# An antibody Fv against a TfoX N-terminal domain

This site on a TfoX N-terminal domain-containing protein from Alphaproteobacteria posed a mixed chemical problem. Exposed methionine and phenylalanine side chains lay among charged, proline-containing loops, so a binder had to cover nonpolar surface while satisfying the polar groups around it.

Target sequence: MGHDPKELQTVMAAACPPDLELGFRPMFGGIMGYAAGQAFASLSNVGLALKMTGADHAAMRAVPDVRPLRYEPDDPPSKSYLLVPDAMLSDRDSLRSWIARSAAGLKPTTRTPRKKLSEGK

Starting Fv: VH: EVQLVQSGAEVKKPGASVKVSCKASGYTFTNFYIHWVRQAPGQGLEWIGGIDADSGKPIYRRKFQGRVTMTADTSTSTVYMELSSLRSEDTAVYYCAREFEPAFAYWGQGTLVTVSS VL: DVQVTQSPSSLSASVGDRVTITCRSSQSDGSYYVNNLLSWYLHKPGKAPQLLIYEVSDRASGVPDRFSGSGSGTDFTLTISSLQPEDFATYYCMQVDGYFVTFGQGTKVEIK

The predicted pose of the binder on its target:
Amino acid sequence: MGHDPKELQTVMAAACPPDLELGFRPMFGGIMGYAAGQAFASLSNVGLALKMTGADHAAMRAVPDVRPLRYEPDDPPSKSYLLVPDAMLSDRDSLRSWIARSAAGLKPTTRTPRKKLSEGK
Amino acid sequence: EVQLVQSGAEVKKPGASVKVSCKASGYTFTNFYIHWVRQAPGQGLEWIGGIDADSGKPIYRRKFQGRVTMTADTSTSTVYMELSSLRSEDTAVYYCAREFEPAFAYWGQGTLVTVSS
Amino acid sequence: DVQVTQSPSSLSASVGDRVTITCRSSQSDGSYYVNNLLSWYLHKPGKAPQLLIYEVSDRASGVPDRFSGSGSGTDFTLTISSLQPEDFATYYCMQVDGYFVTFGQGTKVEIK
Repeated sequence: MGHDPKELQTVMAAACPPDLELGFRPMFGGIMGYAAGQAFASLSNVGLALKMTGADHAAMRAVPDVRPLRYEPDDPPSKSYLLVPDAMLSDRDSLRSWIARSAAGLKPTTRTPRKKLSEGK
Repeated sequence: EVQLVQSGAEVKKPGASVKVSCKASGYTFTNFYIHWVRQAPGQGLEWIGGIDADSGKPIYRRKFQGRVTMTADTSTSTVYMELSSLRSEDTAVYYCAREFEPAFAYWGQGTLVTVSS
Repeated sequence: DVQVTQSPSSLSASVGDRVTITCRSSQSDGSYYVNNLLSWYLHKPGKAPQLLIYEVSDRASGVPDRFSGSGSGTDFTLTISSLQPEDFATYYCMQVDGYFVTFGQGTKVEIK
């Protein structure tokens, strides 16, 4: 609950697989991360959360201290977004692996405006 | 529990201004944007704009630029929306809403603004 | 600017019917890029809108399983698998792009 979205963006970009088309856009409440035009990461004062589905969601949920995204204690938990614990933020190889798995579960866009996506790098 | 409580109904003449309030509770006010959405009789939902409750910086839909002012008072956890130079087509129910995962899960009860000549 | 168009504008259905509503979301400058920050709302007269689906397919808390969302690119669908009496309402999709929000024009679901 004390994270800086800009610092999280730097951490995520450094960990991200080099061939992933990573973009970021400011959003209400923080920064949204995109993989090939699809939203998959929430960067806010509560932390870095990755969108996970299916078996990958269950696998990440089993990692110690992983919790569903909640912006406030009384909000319903996100069904798909999982918060990365601080220990994982410091573990670049682990973070890269979960970023790659999150991105692999996304659907491709129909078409991407080249100017908008290149600005997010 | 998140709650957004709006000020009561208003009746205005054309050319006047109206200021609607939205008092937030049950969450950290400065962590979220508050948005304003309206529905005129027989019409759909229309986004007016949003305000960052922390910085007080608003973003308005172009249609409303120059007629709308949104402000936030962190000491009372209240957002205000003022619409000026009212016309009859501004008659609508006005809602405030808080975001959740870039969607609006929390809404005020609505404020009817009637502009009658 | 994002443009959002719903289809149909209205429909008549009976309890138990499968209902499908579509939403097309595209950029006004002719680009086809759309993101997955698309949500669906139910709205009844005299009540605030109710979030049903966010990020294309995720049900909001307390929303029944009969509501599902799908789609990608520019084309998105809300499906009600078996319409119930409380589902007669107007439905809206909503696209977020950066700070800007655009609603579809709405689809009124009426009892046949």

Residues were numbered sequentially along each chain, without an antibody numbering scheme. All structures and outcomes reflected a computational model's picture of the interface rather than laboratory measurements.

## The light-chain face and the Phe28 patch

Round 1 combined light-chain Tyr54Trp and Glu55Tyr. Tyr54 had grazed target Lys79, while Glu55 had formed a salt bridge with target Lys51 and both hydrogen-bonded to and rested against Tyr81. The variant came out behind the starting design in the prediction and was dropped. It could not be placed reliably on the target. Loss of the charge pair or crowding by larger rings may have been responsible.

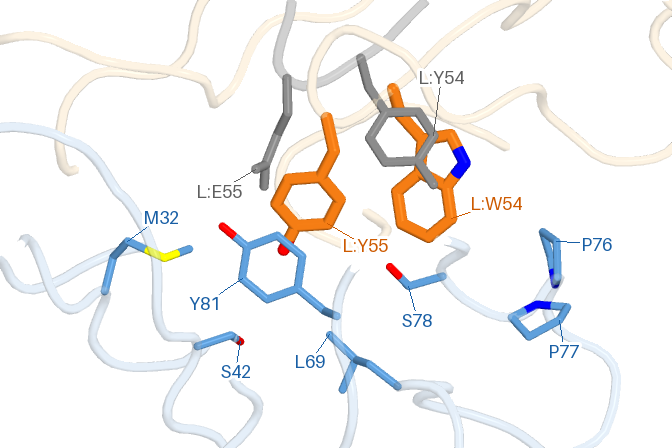
Light-chain Tyr54Trp and Glu55Tyr near target Pro76, Pro77, Ser78 and Tyr81, with old side chains gray, new ones orange and target residues blue. The close-ups each come from a single predicted structure, whose polar contacts are dashed; the text follows the consensus of the predictions, so the two can differ.

Round 2 made light-chain Val34Gly in CDR-L1, where the valine had only brushed target Gly37 and Thr109. The prediction put this design ahead, and it became the current lead. Gly34 lightly touched target Gln38, and light-chain Tyr33 lost its packing against target Pro113. These contacts did not explain the gain, although glycine may have eased the loop's conformation.

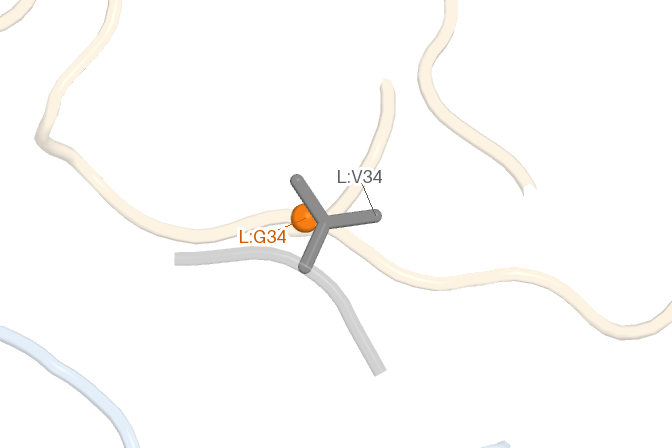
Light-chain Val34Gly, with no target residue near enough to draw.

Round 3 paired heavy-chain Tyr33Phe, at a ring lying against target Phe28, with light-chain Asp97Leu, at a salt bridge to target Arg25. The pair fell behind in the prediction and was not kept. Phe33 still met Phe28, and Leu97 lay against Arg25. Light-chain Tyr32 and Tyr33 gained packing with target Arg111 and Gly37, respectively. Leaving the arginine without its acidic partner was a plausible cost, though the missing hydroxyl could also have mattered.

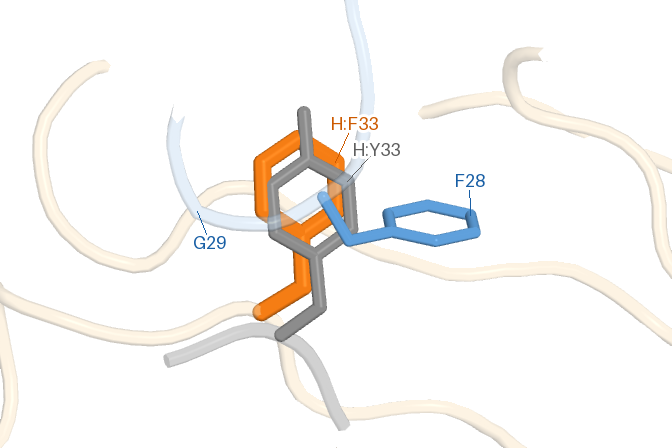
Heavy-chain Tyr33Phe beside target Phe28 and Gly29.

## CDR-L1 and the target strands

In round 4, light-chain Tyr32Gly removed a ring that had no persistent target contact. The variant came out level in the prediction, so the current lead stood. Gly32 skimmed target Gly37, Thr109 and Thr110, and light-chain Tyr33 gained packing against Gly37. The removed ring appeared to contribute little.

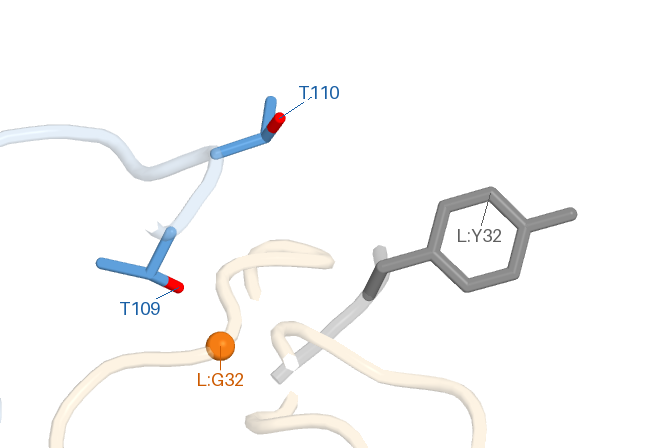
Light-chain Tyr32Gly near target Thr109 and Thr110, with the old binder superimposed on the new pose.

Round 5 introduced light-chain Leu37Tyr, replacing a side chain nestled against target Met27 and Ala39. This substitution landed far behind in the prediction and was discarded. No dependable pose emerged, possibly because the space could not accommodate a longer, hydroxyl-bearing ring.

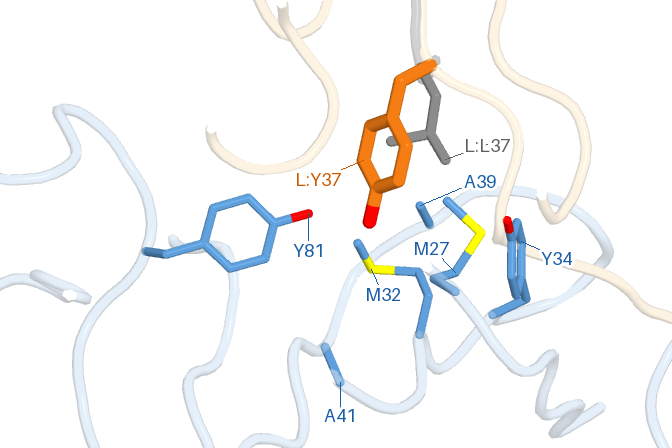
Light-chain Leu37Tyr overlaid on the earlier design's pose, near target Met27, Met32, Tyr34 and Ala39.

Round 6 replaced the same leucine, the partner of target Met27 and Ala39, through light-chain Leu37Thr, and added light-chain Tyr32Ala at a position without steady contact. The prediction placed the variant far behind the current lead, which was retained. Its position on the target was uncertain. Because position 32 had tolerated glycine, the small, polar threonine was the likelier cause, suggesting that both leucine's size and its nonpolar character suited this spot.

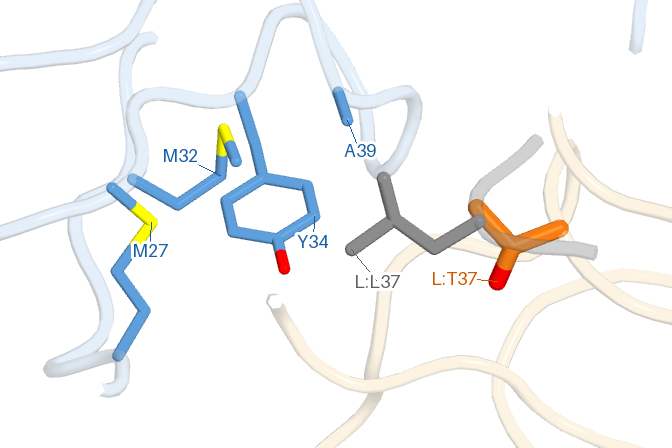
Light-chain Leu37Thr with target Met27, Met32, Tyr34 and Ala39.

## The acidic loop and the central strands

Round 7 made heavy-chain Phe32His and Phe100Tyr. Phe32 had rested against target Tyr71 and Glu72, and Phe100 against target Pro76. Together they came out ahead in the prediction and were carried forward. His32 packed against Glu72 and hydrogen-bonded to it, while Tyr100 covered target Asp75 and Pro76 and hydrogen-bonded to the Pro76 backbone. Rings able to donate hydrogen bonds plausibly suited this acidic loop, but neither substitution was tested alone.

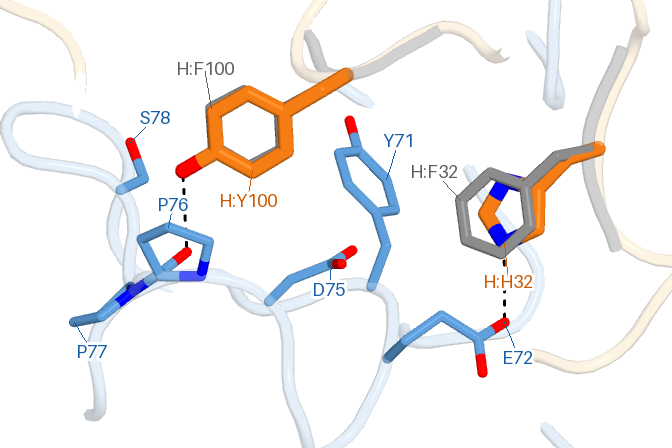
Heavy-chain Phe32His and Phe100Tyr alongside target Tyr71, Glu72, Asp75 and Pro76.

Round 8 combined light-chain Asn36Arg and Tyr99Glu. Asn36 had touched target Ala39 and hydrogen-bonded to its backbone, and Tyr99 had lain across target Pro26, Met27 and Phe28. The result trailed far behind in the prediction and was set aside. The complex had no well-defined arrangement. Arginine may have been too long to keep the backbone bond, and glutamate may have been poorly suited to a nonpolar patch.

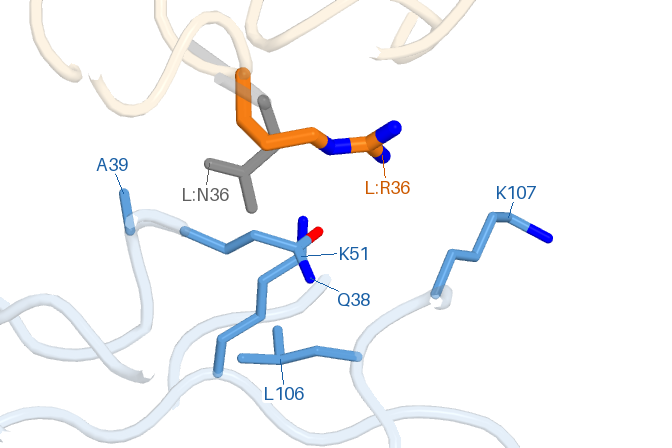
Light-chain Asn36Arg near target Gln38, Ala39, Lys51 and Lys107.

## The rim of the interface

Round 9 repeated light-chain Tyr32Gly on the current lead, in which the tyrosine grazed target Arg111. This time it moved ahead in the prediction and was adopted. Gly32 made no lasting target contact, so the contacts explained neither the gain nor the difference from round 4.

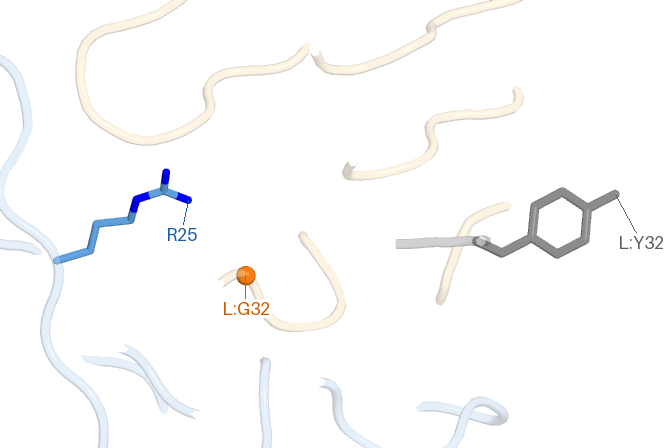
Light-chain Tyr32Gly near target Arg25, with the old binder superimposed on the new pose.

Round 10 brought heavy-chain Asp54Gly and light-chain Ala60Tyr, at positions that had not steadily engaged the target. The design came out ahead in the prediction and became the current lead. Gly54 still lacked a partner, but Tyr60 reached target Pro76. Elsewhere, heavy-chain Pro102 gained contact with target Phe28, light-chain Tyr33 with target Thr109, and the light-chain Asn36 backbone with target Gln38, while heavy-chain Asn31 lost its hydrogen bond to target Glu72. Aromatic rings often pack well against proline, which offered a likely explanation, although Asp54Gly could have contributed.

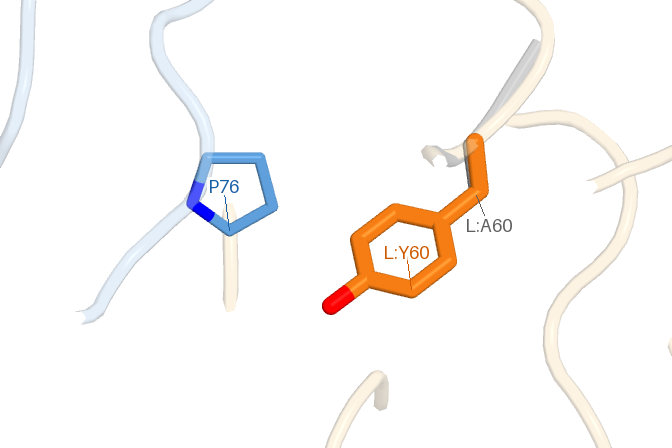
Light-chain Ala60Tyr beside target Pro76.

Round 11 joined heavy-chain Arg98His with light-chain Tyr33His. Arg98 had formed a salt bridge with target Asp75. Tyr33 had hydrogen-bonded to the target Gly37 backbone and lain against Gly37, Thr109, Pro113 and Arg114. In the prediction the variant dropped far behind, and it was rejected. His98 had no stable target contact, and His33 touched target Gly37 and Leu117 without the hydrogen bond. Heavy-chain Tyr100 also lost its packing against target Pro76. Contacts gained elsewhere apparently did not compensate, and either histidine may have been too short for its role.

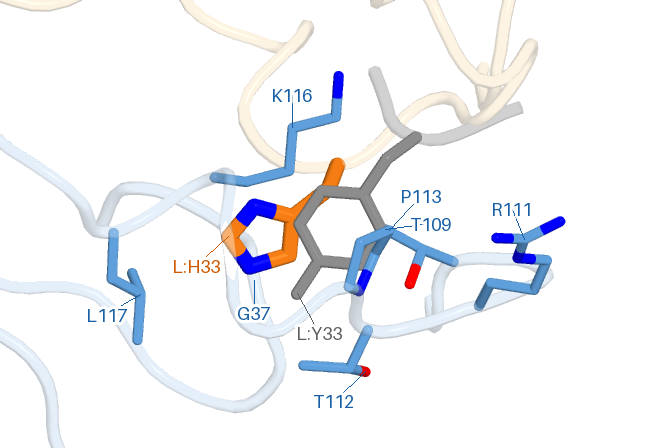
Light-chain Tyr33His among target Gly37, Thr109, Pro113 and Leu117.

Round 12 tested light-chain Ser31Gln, where serine had made glancing contact with target Thr112. The prediction was essentially unchanged, and serine was retained. Gln31 found no regular partner, and light-chain Tyr33 lost contact with target Thr109. Position 31 seemed peripheral.

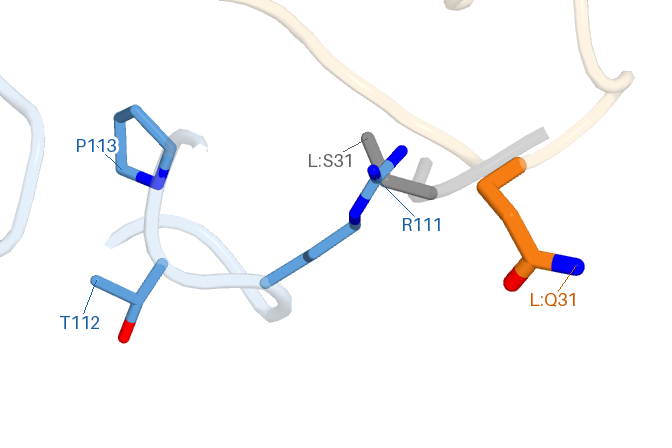
Light-chain Ser31Gln near target Arg111, Thr112 and Pro113.

## CDR-H3 and CDR-L3

In round 13, heavy-chain Glu99Leu replaced a glutamate lying against target Phe28. It drew level with the current lead in the prediction and was not adopted. Leu99 also met Phe28, but heavy-chain Pro102 and light-chain Val96 no longer did. The charge appeared dispensable, and any benefit of a nonpolar side chain may have been offset by the lost packing.

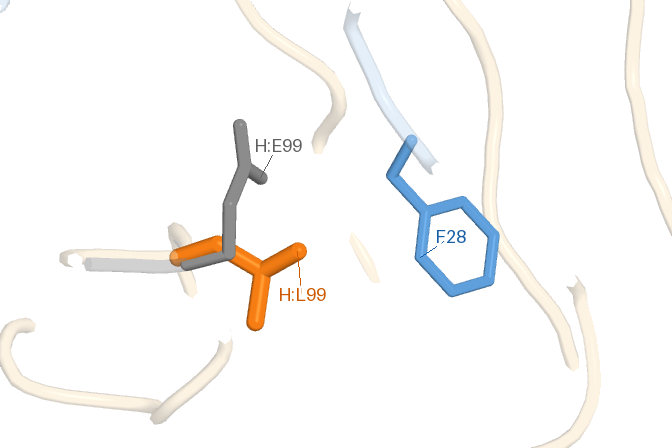
Heavy-chain Glu99Leu beside target Phe28.

Round 14 made heavy-chain Tyr100Lys, removing the ring that covered target Asp75 and Pro76 and bonded to the Pro76 backbone. The variant came out neither ahead nor behind in the prediction, so tyrosine stayed. Lys100 kept only the Pro76 packing. The hydrogen bond therefore seemed inessential, although a positive charge near the acidic loop may have compensated for it.

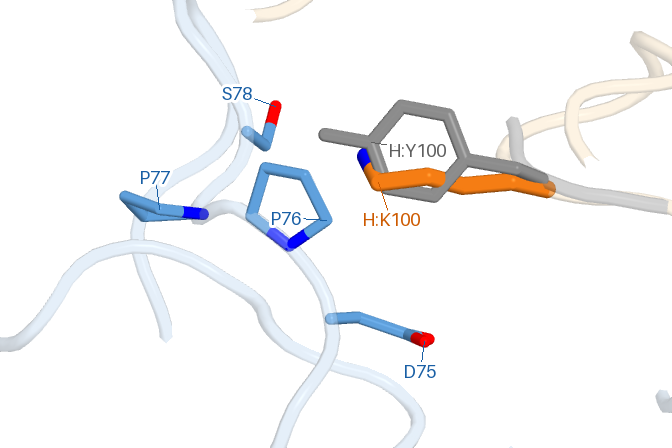
Heavy-chain Tyr100Lys with target Asp75, Pro76, Pro77 and Ser78.

Round 15 combined light-chain Tyr99Asn and Phe100Leu. Tyr99 had spanned target Pro26, Met27 and Phe28, whereas Phe100 had no consistent target contact. The prediction showed a near tie, and neither substitution was kept. Asn99 touched Phe28 and hydrogen-bonded to its backbone, while Leu100 remained unengaged. Light-chain Tyr54 and Glu55 lost hydrogen bonds to target Lys79 and Tyr81, respectively. The new backbone bond may have balanced these losses and the reduced packing.

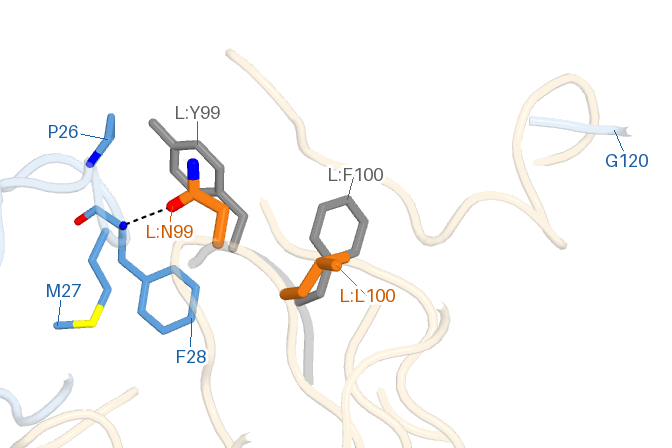
Light-chain Tyr99Asn and Phe100Leu near target Pro26, Met27 and Phe28.

## The whole interface

The best design was that of round 10, which came out far ahead of the start in the prediction, with a confidently modelled interface. It carried heavy-chain Phe32His, Asp54Gly and Phe100Tyr, and light-chain Tyr32Gly, Val34Gly and Ala60Tyr.

Final Fv: VH: EVQLVQSGAEVKKPGASVKVSCKASGYTFTNHYIHWVRQAPGQGLEWIGGIDAGSGKPIYRRKFQGRVTMTADTSTSTVYMELSSLRSEDTAVYYCAREYEPAFAYWGQGTLVTVSS VL: DVQVTQSPSSLSASVGDRVTITCRSSQSDGSGYGNNLLSWYLHKPGKAPQLLIYEVSDRYSGVPDRFSGSGSGTDFTLTISSLQPEDFATYYCMQVDGYFVTFGQGTKVEIK

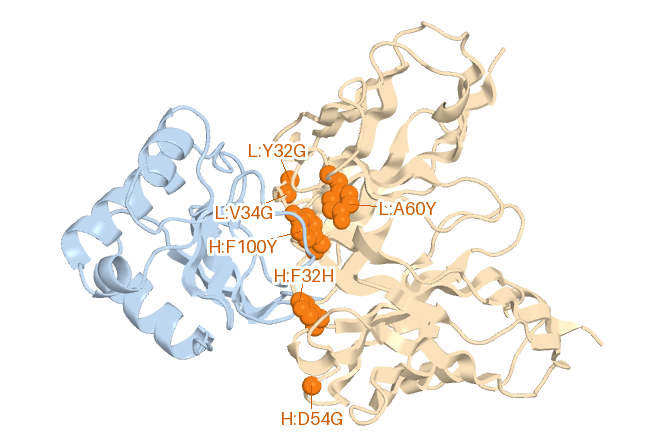
The final complex, with the target pale blue, the binder pale orange and side chains that differ from the start as orange spheres.

The predictions favored enclosing target Met27 and Phe28 with heavy-chain Tyr33, His35 and Pro102 and light-chain Val96 and Tyr99, beside a medium-sized nonpolar residue, leucine, at light-chain 37. Along the target's acidic loop, they favored hydrogen-bond donors at heavy-chain 32 and 100 and an aromatic ring at light-chain 60, although these arrived in paired substitutions. In CDR-L1, they preferred glycines at 32 and 34, with Tyr33 and Asn36 bonding to the target backbone.

Favored designs also kept heavy-chain Arg98 opposite target Asp75, light-chain Glu55 opposite target Lys51, and light-chain Asp97 opposite target Arg25. Light-chain 31 and 99 and heavy-chain 99 and 100 each tolerated an alternative without predicted gain. The clearest change to avoid was a bulky ring at light-chain 37. Paired substitutions also argued against threonine there, against breaking the salt bridges, against histidine at light-chain 33, and against placing arginine at light-chain 36 together with glutamate at 99.